User: A tyrosine juts from a helix of the target, a YdhG-like domain-containing protein from Bacteroidota, and a designed nanobody leans its framework against it.

Target sequence: MTPPSQLDQFLASYDEQIIYNALVLRELVISTLPDITEQIDVSAKMIAYCYGNKYAELICVIIPSKKGLKLGFNRGTSLPDPNGLLKGTGKISRYVEIKKTEDIQDPAVKVLIEEGLKLYREQITK

Starting nanobody: QVQLVESGGGLVQAGGSLRLSCAASGATISTFLMTWFRQAPGKEREFVAAVSWRDGSTTYLPSVKGRFTISRDNAKNTVYLQMSSLKPEDTAVYYCGGVDVKLIGSREPFDYWGQGTQVTVSS

Predicted starting complex, target first:
């Protein structure tokens, strides 16, 4: 649960185009993940999306920077990625780079979020 | 055929106030991210404010925070920008924008824009 002033404060240090793209990506995430919990982590500089409060329950994160946005997946190596969108060198985490608004409109981005939810649901039933 | 029509612009002295309205037709904006942008002559279009559909959260360009307030009235299918403590640098054409959340991540265009309303702030 995110108070409205926290989101505004979190985004305030980024350029206006980054702010706008973060808001559009946020709408994609919350419209794709029913009843998802949003947590602003100021120290980690990210917006986390989860159904609980454990790291393993995390579906995805929005990470803004001066260069753009990353849509991160903590178990990204376990996601199907037929279009090659996932990047990164972490052991199990991956991310999608978002540099412009049009990148969010690629249907493969929404599919990755849906696959993240599917992976989460498989994890909690074991 | 979503249409966004801005109104309420005009000439105002520095320190004054204006309220912009954006009336939507052709779609219900209850599931839209609604925004205001502005464009001063010779400059790029600049994000000003947004209001989310889900929880009503608002986000502002830092230079207008505390002076501008975005709000929405879903029953009237309308978005507002209340501007106060206006400065000459706020002079611009103000555009209402709407993002149809259902279309984000599709091959369809998801955003809609009005034609703009002029705001001029004199010293």
């Amino acid at each position: 649960m995110t108070p409205p002033s926290q989101l505004d404060q979190f985004l305030a240090s980024y350029d206006e185009q980054i702010i706008y793209n973060a808001l559009v990506l946020r709408e994609l995430v919350i419209s794709t993940l029913p009843d998802i919990t949003e947590q602003i982590d100021v120290s980690a500089k990210m917006i986390a999306y989860c159904y609980g409060n454990k790291y393993a329950e995390l579906i995805c994160v929005i990470i803004p920077s001066k260069k753009g946005l990353k849509l991160g997946f903590n178990r990204g190596t376990s996601l199907p990625d037929p279009n090659g969108l996932l990047k990164g060198t972490g052991k199990i985490s991956r991310y999608v780079e978002i540099k412009k608004t049009e990148d969010i409109q690629d249907p493969a981005v929404k599919v990755l979020i849906e696959e993240g939810l599917k992976l989460y649901r498989e994890q909690i039933t074991k | 055929q979503v249409q966004l029509v801005e109104s309420g612009g005009g000439l105002v002295q520095a320190g004054g106030s204006l309220r912009l309205s954006c009336a939507a037709s052709g779609a219900t904006i209850s599931t839209f991210l609604m925004t205001w942008f502005r464009q001063a002559p010779g400059k790029e279009r600049e994000f000003v404010a947004a209001v989310s559909w889900r929880d009503g959260s608002t986000t502002y360009l830092p230079s207008v925070k505390g002076r501008f307030t975005i709000s929405r009235d879903n029953a009237k299918n309308t978005v507002y920008l209340q501007m106060s403590s206006l400065k000459p640098e706020d002079t611009a054409v103000y555009y209402c924008g709407g993002v149809d959340v259902k279309l984000i991540g599709s091959r369809e265009p998801f955003d809609y824009w009005g034609q703009g309303t002029q705001v001029t702030v004199s010293s």

How do they fit together?

Advisor: The structures and binding effects are all predictions rather than measurements, so they may be mistaken. Numbering runs sequentially along each chain, without an antibody scheme.

That tyrosine is the target's Tyr20, met by the binder's Thr35, Phe37 and Phe47. Further along the helix, the target's Leu23 and Val24 form a nonpolar patch beside the charged Arg26 and Glu27. The binder's CDR1 loop covers the patch, CDR2 meets the charges, and CDR3 reaches the target's Gln105 on another helix.

User: The first round is G105I, in CDR3. What happens?

Advisor: The binder's Gly105 hydrogen bonds through its backbone to the target's Gln105. With this mutation, computed binding goes down sharply. Isoleucine rests against the target's Lys110, the bond disappears, and neighboring loop contacts change. The loop may need glycine's small size or backbone freedom.

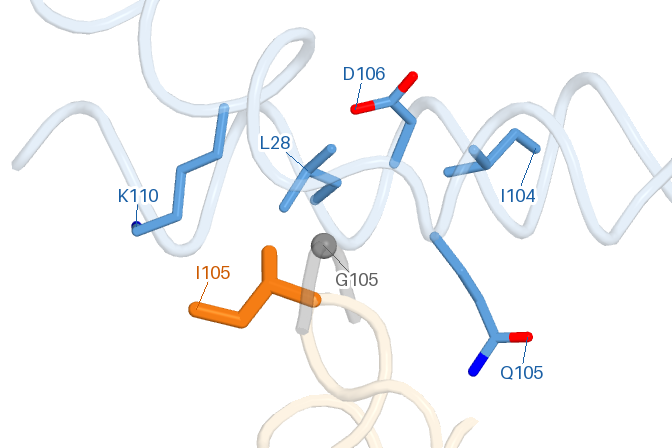
G105I, with the old residue in gray, the new one in orange, and target residues including Gln105 and Lys110 in blue. Only one of the repeated predictions is pictured each time, with dashes for its possible hydrogen bonds; the text follows the consensus of the predictions, so the two can differ.

User: What about V101L, in the same loop?

Advisor: The binder's Val101 lies against the target's Glu27. Leucine ranks far worse. It still touches Glu27, but the binder's Ile104 loses the target's Val24 and Glu27, and Gly105 loses its hydrogen bond. The longer side chain probably displaces the loop.

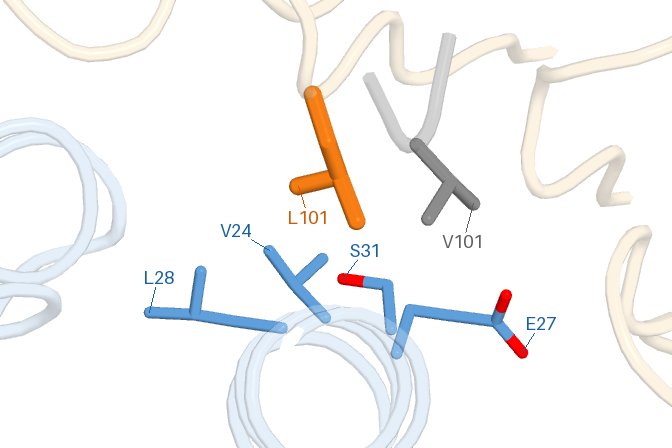
V101L beside the target's Val24, Glu27, Leu28 and Ser31.

User: And S57A together with I104Y?

Advisor: Ser57 in CDR2 hydrogen bonds to the target's Arg26, while Ile104 in CDR3 covers the target's Val24, Glu27 and Leu28. The pair comes out behind in the prediction. Alanine only grazes the target. Tyrosine keeps isoleucine's partners and bonds to the Val24 backbone, but the binder's Val101 contact and Gly105 bond are lost. Either mutation could be responsible.

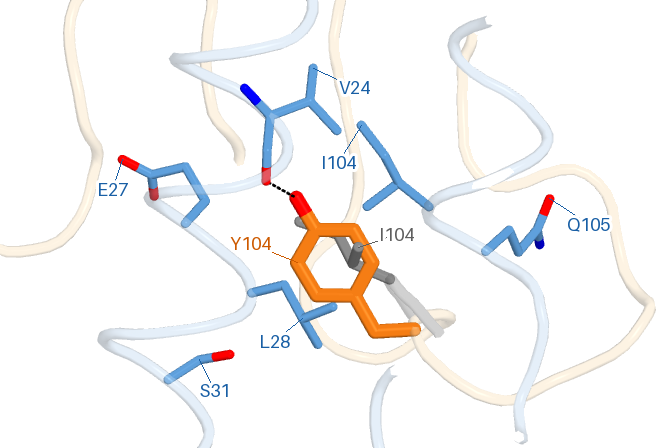
I104Y near the target's Val24, Glu27 and Leu28.

User: How does T59V with I104M fare?

Advisor: Thr59 in CDR2 touches the target's Leu23, and the binder's Ile104 sits on the same helix. Predicted binding is essentially unchanged, so the starting design remains the baseline. Valine adds contacts with the target's Leu7, Asp8 and Leu11, and methionine keeps Val24 and Leu28, while CDR3's backbone bonds to Gln105 rearrange. Both nonpolar replacements seem tolerated, though opposing effects could cancel.

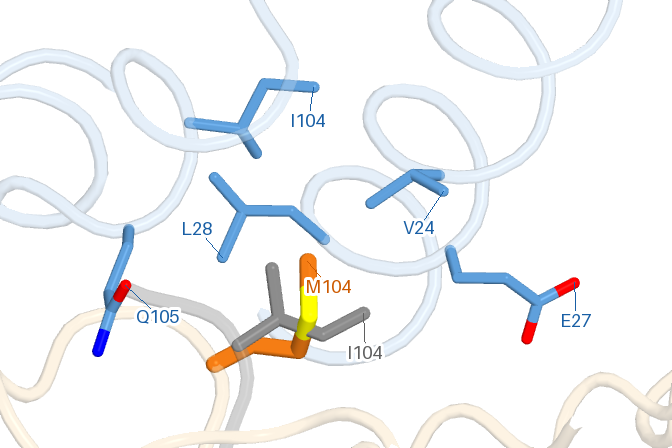
I104M with the target's Val24, Glu27, Leu28 and Gln105.

User: What do T35M and I104D do?

Advisor: Thr35 in CDR1 meets the target's Tyr20, and the binder's Ile104 covers Val24, Glu27 and Leu28. The combination is predicted to destabilize the complex severely. The nanobody shifts, with methionine now against the target's Ile92 and aspartate lacking a lasting partner. A negative charge likely suits neither the nonpolar surface nor Glu27, although methionine might also crowd Tyr20.

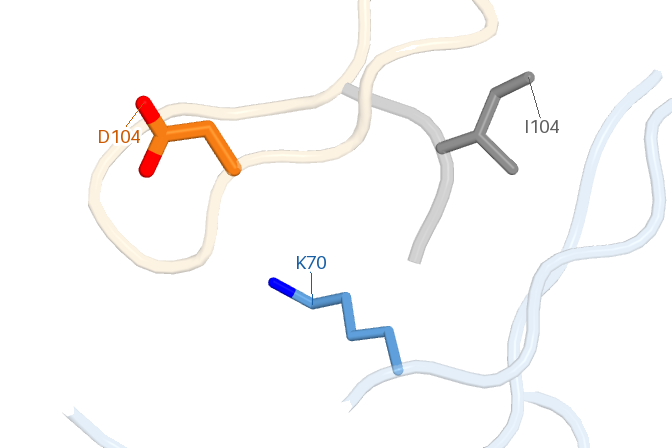
I104D near the target's Lys70, with the old binder laid onto the new pose.

User: Suppose T59V is paired with G105F?

Advisor: The binder's Thr59 contacts the target's Leu23, and Gly105 bonds to the target's Gln105. This variant ranks far worse. Valine nestles among the target's Leu7, Leu11, Ile19 and Leu23, while phenylalanine reaches Leu28 and Lys110 without the backbone bond. Given the other rounds at these positions, replacing glycine is the likelier cause.

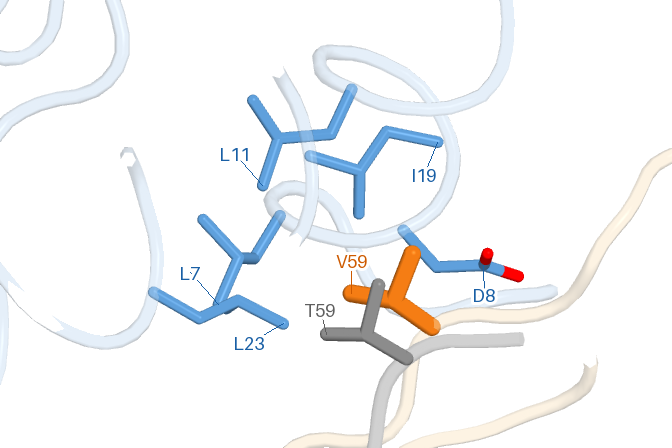
T59V among the target's Leu7, Leu11, Ile19 and Leu23.

User: And T59S with G105E?

Advisor: The same contacts, with the target's Leu23 and Gln105, are at stake. Computed binding goes down steeply. The nanobody adopts a different pose, where serine meets the target's Ala56, Glu57 and Gln123, and glutamate just brushes Lys45. This suggests the original fit is disrupted, but the two effects cannot be separated.

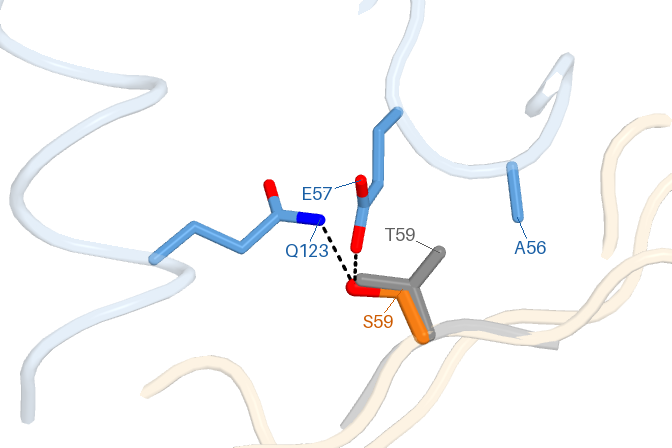
T59S by the target's Ala56, Glu57 and Gln123, with the old binder superimposed on the new pose.

User: What does T59D do alone?

Advisor: It replaces the threonine resting on the target's Leu23. Predicted binding is greatly reduced, and no reliable arrangement of the complex emerges. Aspartate would bring a charge among nonpolar side chains and near the target's Asp8, plausibly costing both hydration and repulsion.

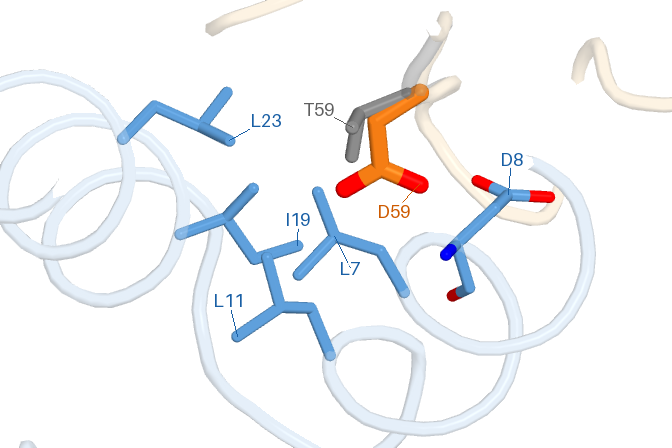
T59D laid onto the earlier design's pose, near the target's Leu7, Asp8 and Leu23.

User: How about T31N and F110H?

Advisor: Thr31 in CDR1 has no consistent target contact, while Phe110 in CDR3 lies against the target's Val24, Thr101 and Gln105. The pair comes out ahead in the prediction and becomes the baseline. Asparagine stays unengaged, and histidine both touches and hydrogen bonds to Gln105. The binder's Leu103 and Glu108 give up their backbone bonds to that glutamine, and its Trp53 settles against the target's Ile30. A polar ring plausibly suits the glutamine's amide, but neither mutation is tested alone.

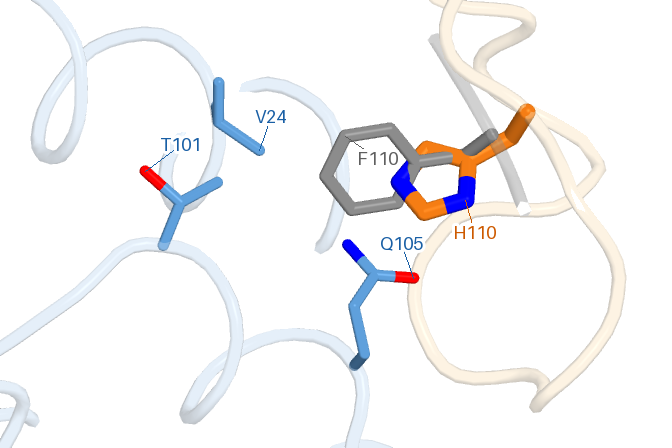
F110H beside the target's Val24, Thr101 and Gln105.

User: What follows from L33G?

Advisor: Leu33 in CDR1 spans the target's Leu23, Val24 and Glu27. Glycine falls far behind the baseline in the prediction, and the nanobody cannot be placed with confidence. Removing the side chain probably leaves a hole in the nonpolar center of the interface.

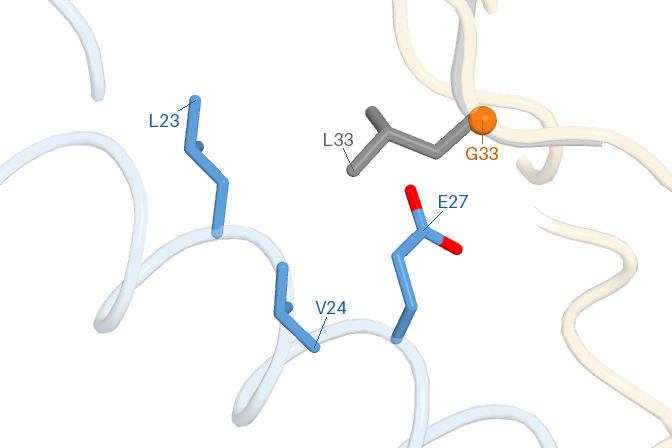
L33G laid onto the earlier design's pose, facing the target's Leu23, Val24 and Glu27.

User: And T58G with S106E?

Advisor: Thr58 in CDR2 skims the target's Ser5 and Asp8, as Ser106 in CDR3 does Gln105 and Pro107. Computed binding goes down a long way. Glycine remains marginal, and glutamate forms a salt bridge with the target's Lys110, but the binder's Ser52 and Trp53 lose contact with Arg26 and Ile30, respectively. Glycine may loosen CDR2 by more than a surface salt bridge can repay, though either mutation could contribute.

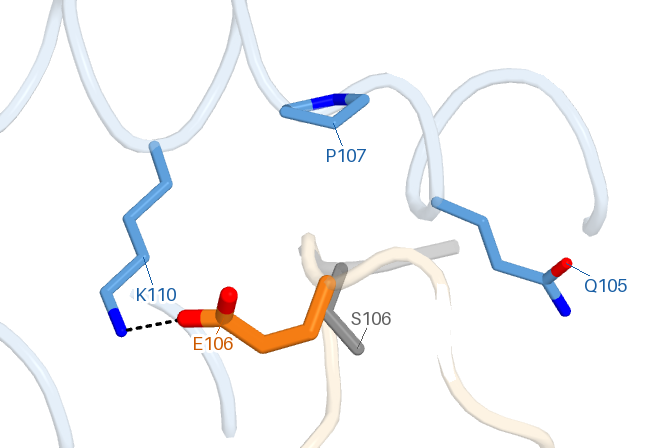
S106E with the target's Gln105, Pro107 and Lys110.

User: What about V101S plus L103M?

Advisor: In CDR3, Val101 touches the target's Glu27, and Leu103 now hardly reaches Gln105. The variant ranks about level with the baseline and is not kept. Serine retains Glu27 and adds a backbone bond to the target's Ser31, while methionine finds no regular partner. A small polar residue seems acceptable at binder position 101, at least in this pairing.

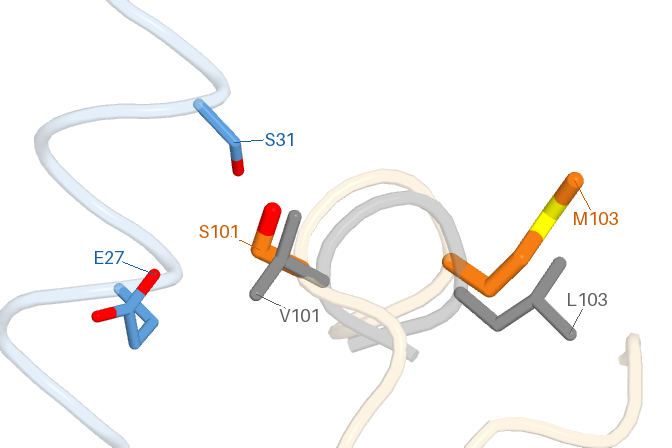
V101S and L103M with the target's Glu27 and Ser31.

User: What does W53M do?

Advisor: Trp53 in CDR2 lies on the target's Ile30 and Ser31, with its backbone bonded to Glu27. The mutation is predicted to stabilize the complex and joins T31N and F110H in the baseline. Methionine itself makes no persistent contact. However, the binder's Arg54 gains a salt bridge with Glu27, despite nearing the target's like-charged Arg26, and its Pro62 reaches the target's Ile19. Removing the bulky ring may let the neighbors settle more favorably.

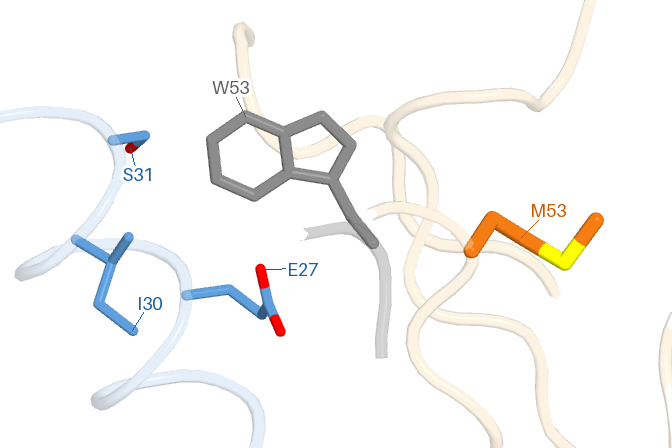
W53M near the target's Glu27, Ile30 and Ser31.

User: How does V101L behave on this baseline?

Advisor: The binder's Val101 still sits against the target's Glu27. Predicted binding is reduced. Leucine keeps that contact, but the binder's Gly105 and His110 lose their bonds to the target's Gln105, which Asp111 in CDR3 picks up. The binder's Asp55 also approaches the like-charged Glu27. As before, extra length seems to disturb the loop.

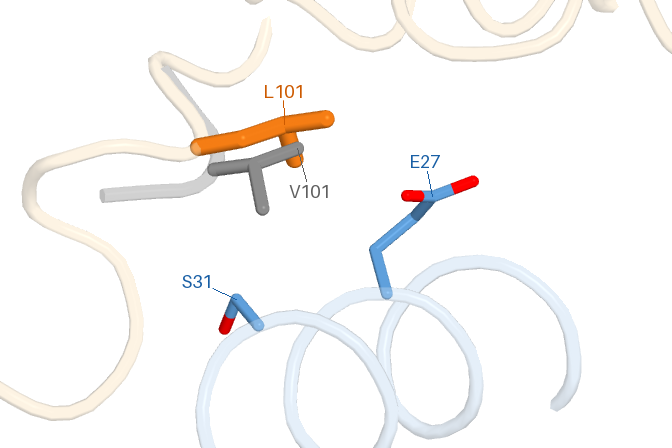
V101L next to the target's Glu27 and Ser31.

User: And I104Y by itself?

Advisor: The binder's Ile104 covers the target's Val24, Glu27 and Leu28. Predicted binding is about unchanged, and the baseline stands. Tyrosine keeps Val24 and Leu28 and extends to the target's own Ile104 and Gln105. The binder's Asp111 again replaces Gly105 and His110 in bonding to Gln105, so gains and losses may balance.

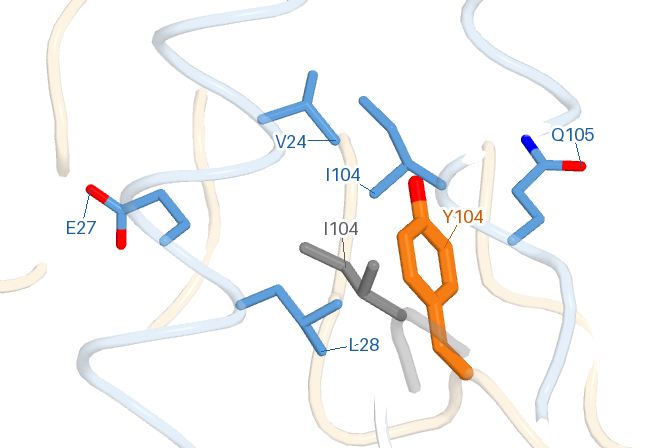
I104Y among the target's Val24, Leu28, Ile104 and Gln105.

User: What happens with G105H?

Advisor: In the baseline, Gly105 has its backbone bond to the target's Gln105. Histidine ranks worse. It trades that bond for contact with the target's Lys110, as isoleucine and phenylalanine do. Because I104Y loses the same bond at no evident cost, glycine's shape or flexibility probably matters beyond the bond itself.

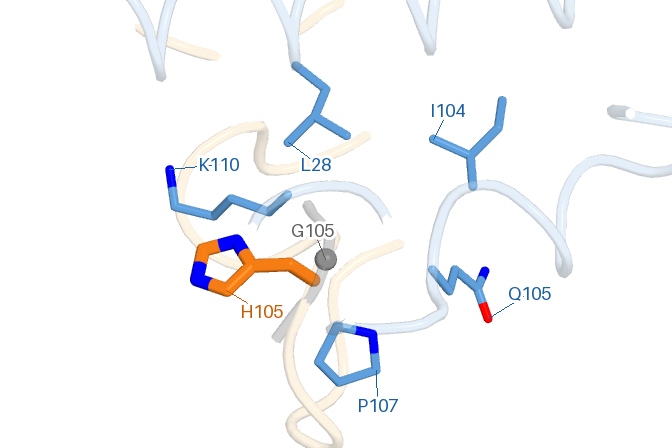
G105H near the target's Gln105, Pro107 and Lys110.

User: And L33I?

Advisor: The binder's Leu33 rests across the target's Leu23, Val24 and Glu27. With its isomer, computed binding goes down sharply. Isoleucine touches the same residues, so the local contacts do not explain the drop. Farther off, the binder's Glu46, Phe47 and Thr58 lose contacts with the target's Glu16, Leu23 and Ser5, respectively. Branching closer to the backbone may alter how the nanobody sits.

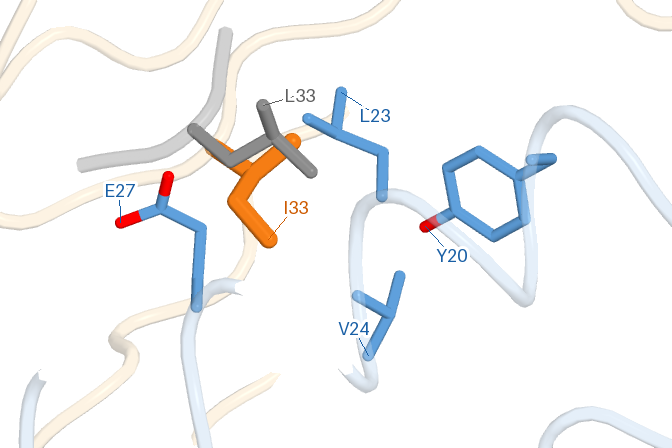
L33I facing the target's Tyr20, Leu23, Val24 and Glu27.

User: Which design ranks best overall?

Advisor: The one carrying T31N, W53M and F110H, whose predicted binding is far better than the start's and whose interface is modelled with confidence.

Final nanobody: QVQLVESGGGLVQAGGSLRLSCAASGATISNFLMTWFRQAPGKEREFVAAVSMRDGSTTYLPSVKGRFTISRDNAKNTVYLQMSSLKPEDTAVYYCGGVDVKLIGSREPHDYWGQGTQVTVSS

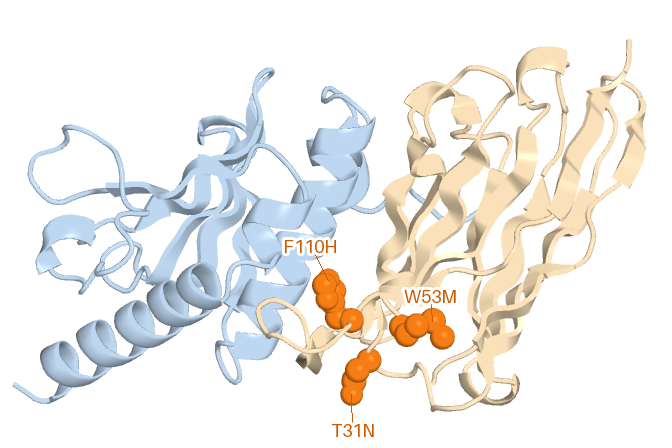
The whole final complex, with the target pale blue, the binder pale orange, and the side chains changed by T31N, W53M and F110H as orange spheres.

User: So what does this target want from a binder?

Advisor: The predictions favor a closely fitted, largely nonpolar cover for the target's Tyr20, Leu23, Val24 and Leu28. On the binder, that means leucine specifically at 33, with Thr35, Phe37 and Phe47 around the tyrosine. Position 59 takes threonine and apparently valine, while 104 takes isoleucine, tyrosine and apparently methionine.

Around that center, they favor polar partners: the binder's Ser52 and Arg54 for the target's Glu27, Asp55 for Arg26, and Lys65 for Asp8. Methionine is preferred to tryptophan at binder position 53. In CDR3, Gly105 and His110 hold the target's Gln105, though histidine's benefit is seen only alongside T31N.

The predictions argue against aspartate facing the nonpolar patch, leucine at binder position 101, and each replacement tried for Gly105. They also give little reason to add a contact at the rim if it unsettles the loops already holding the helix.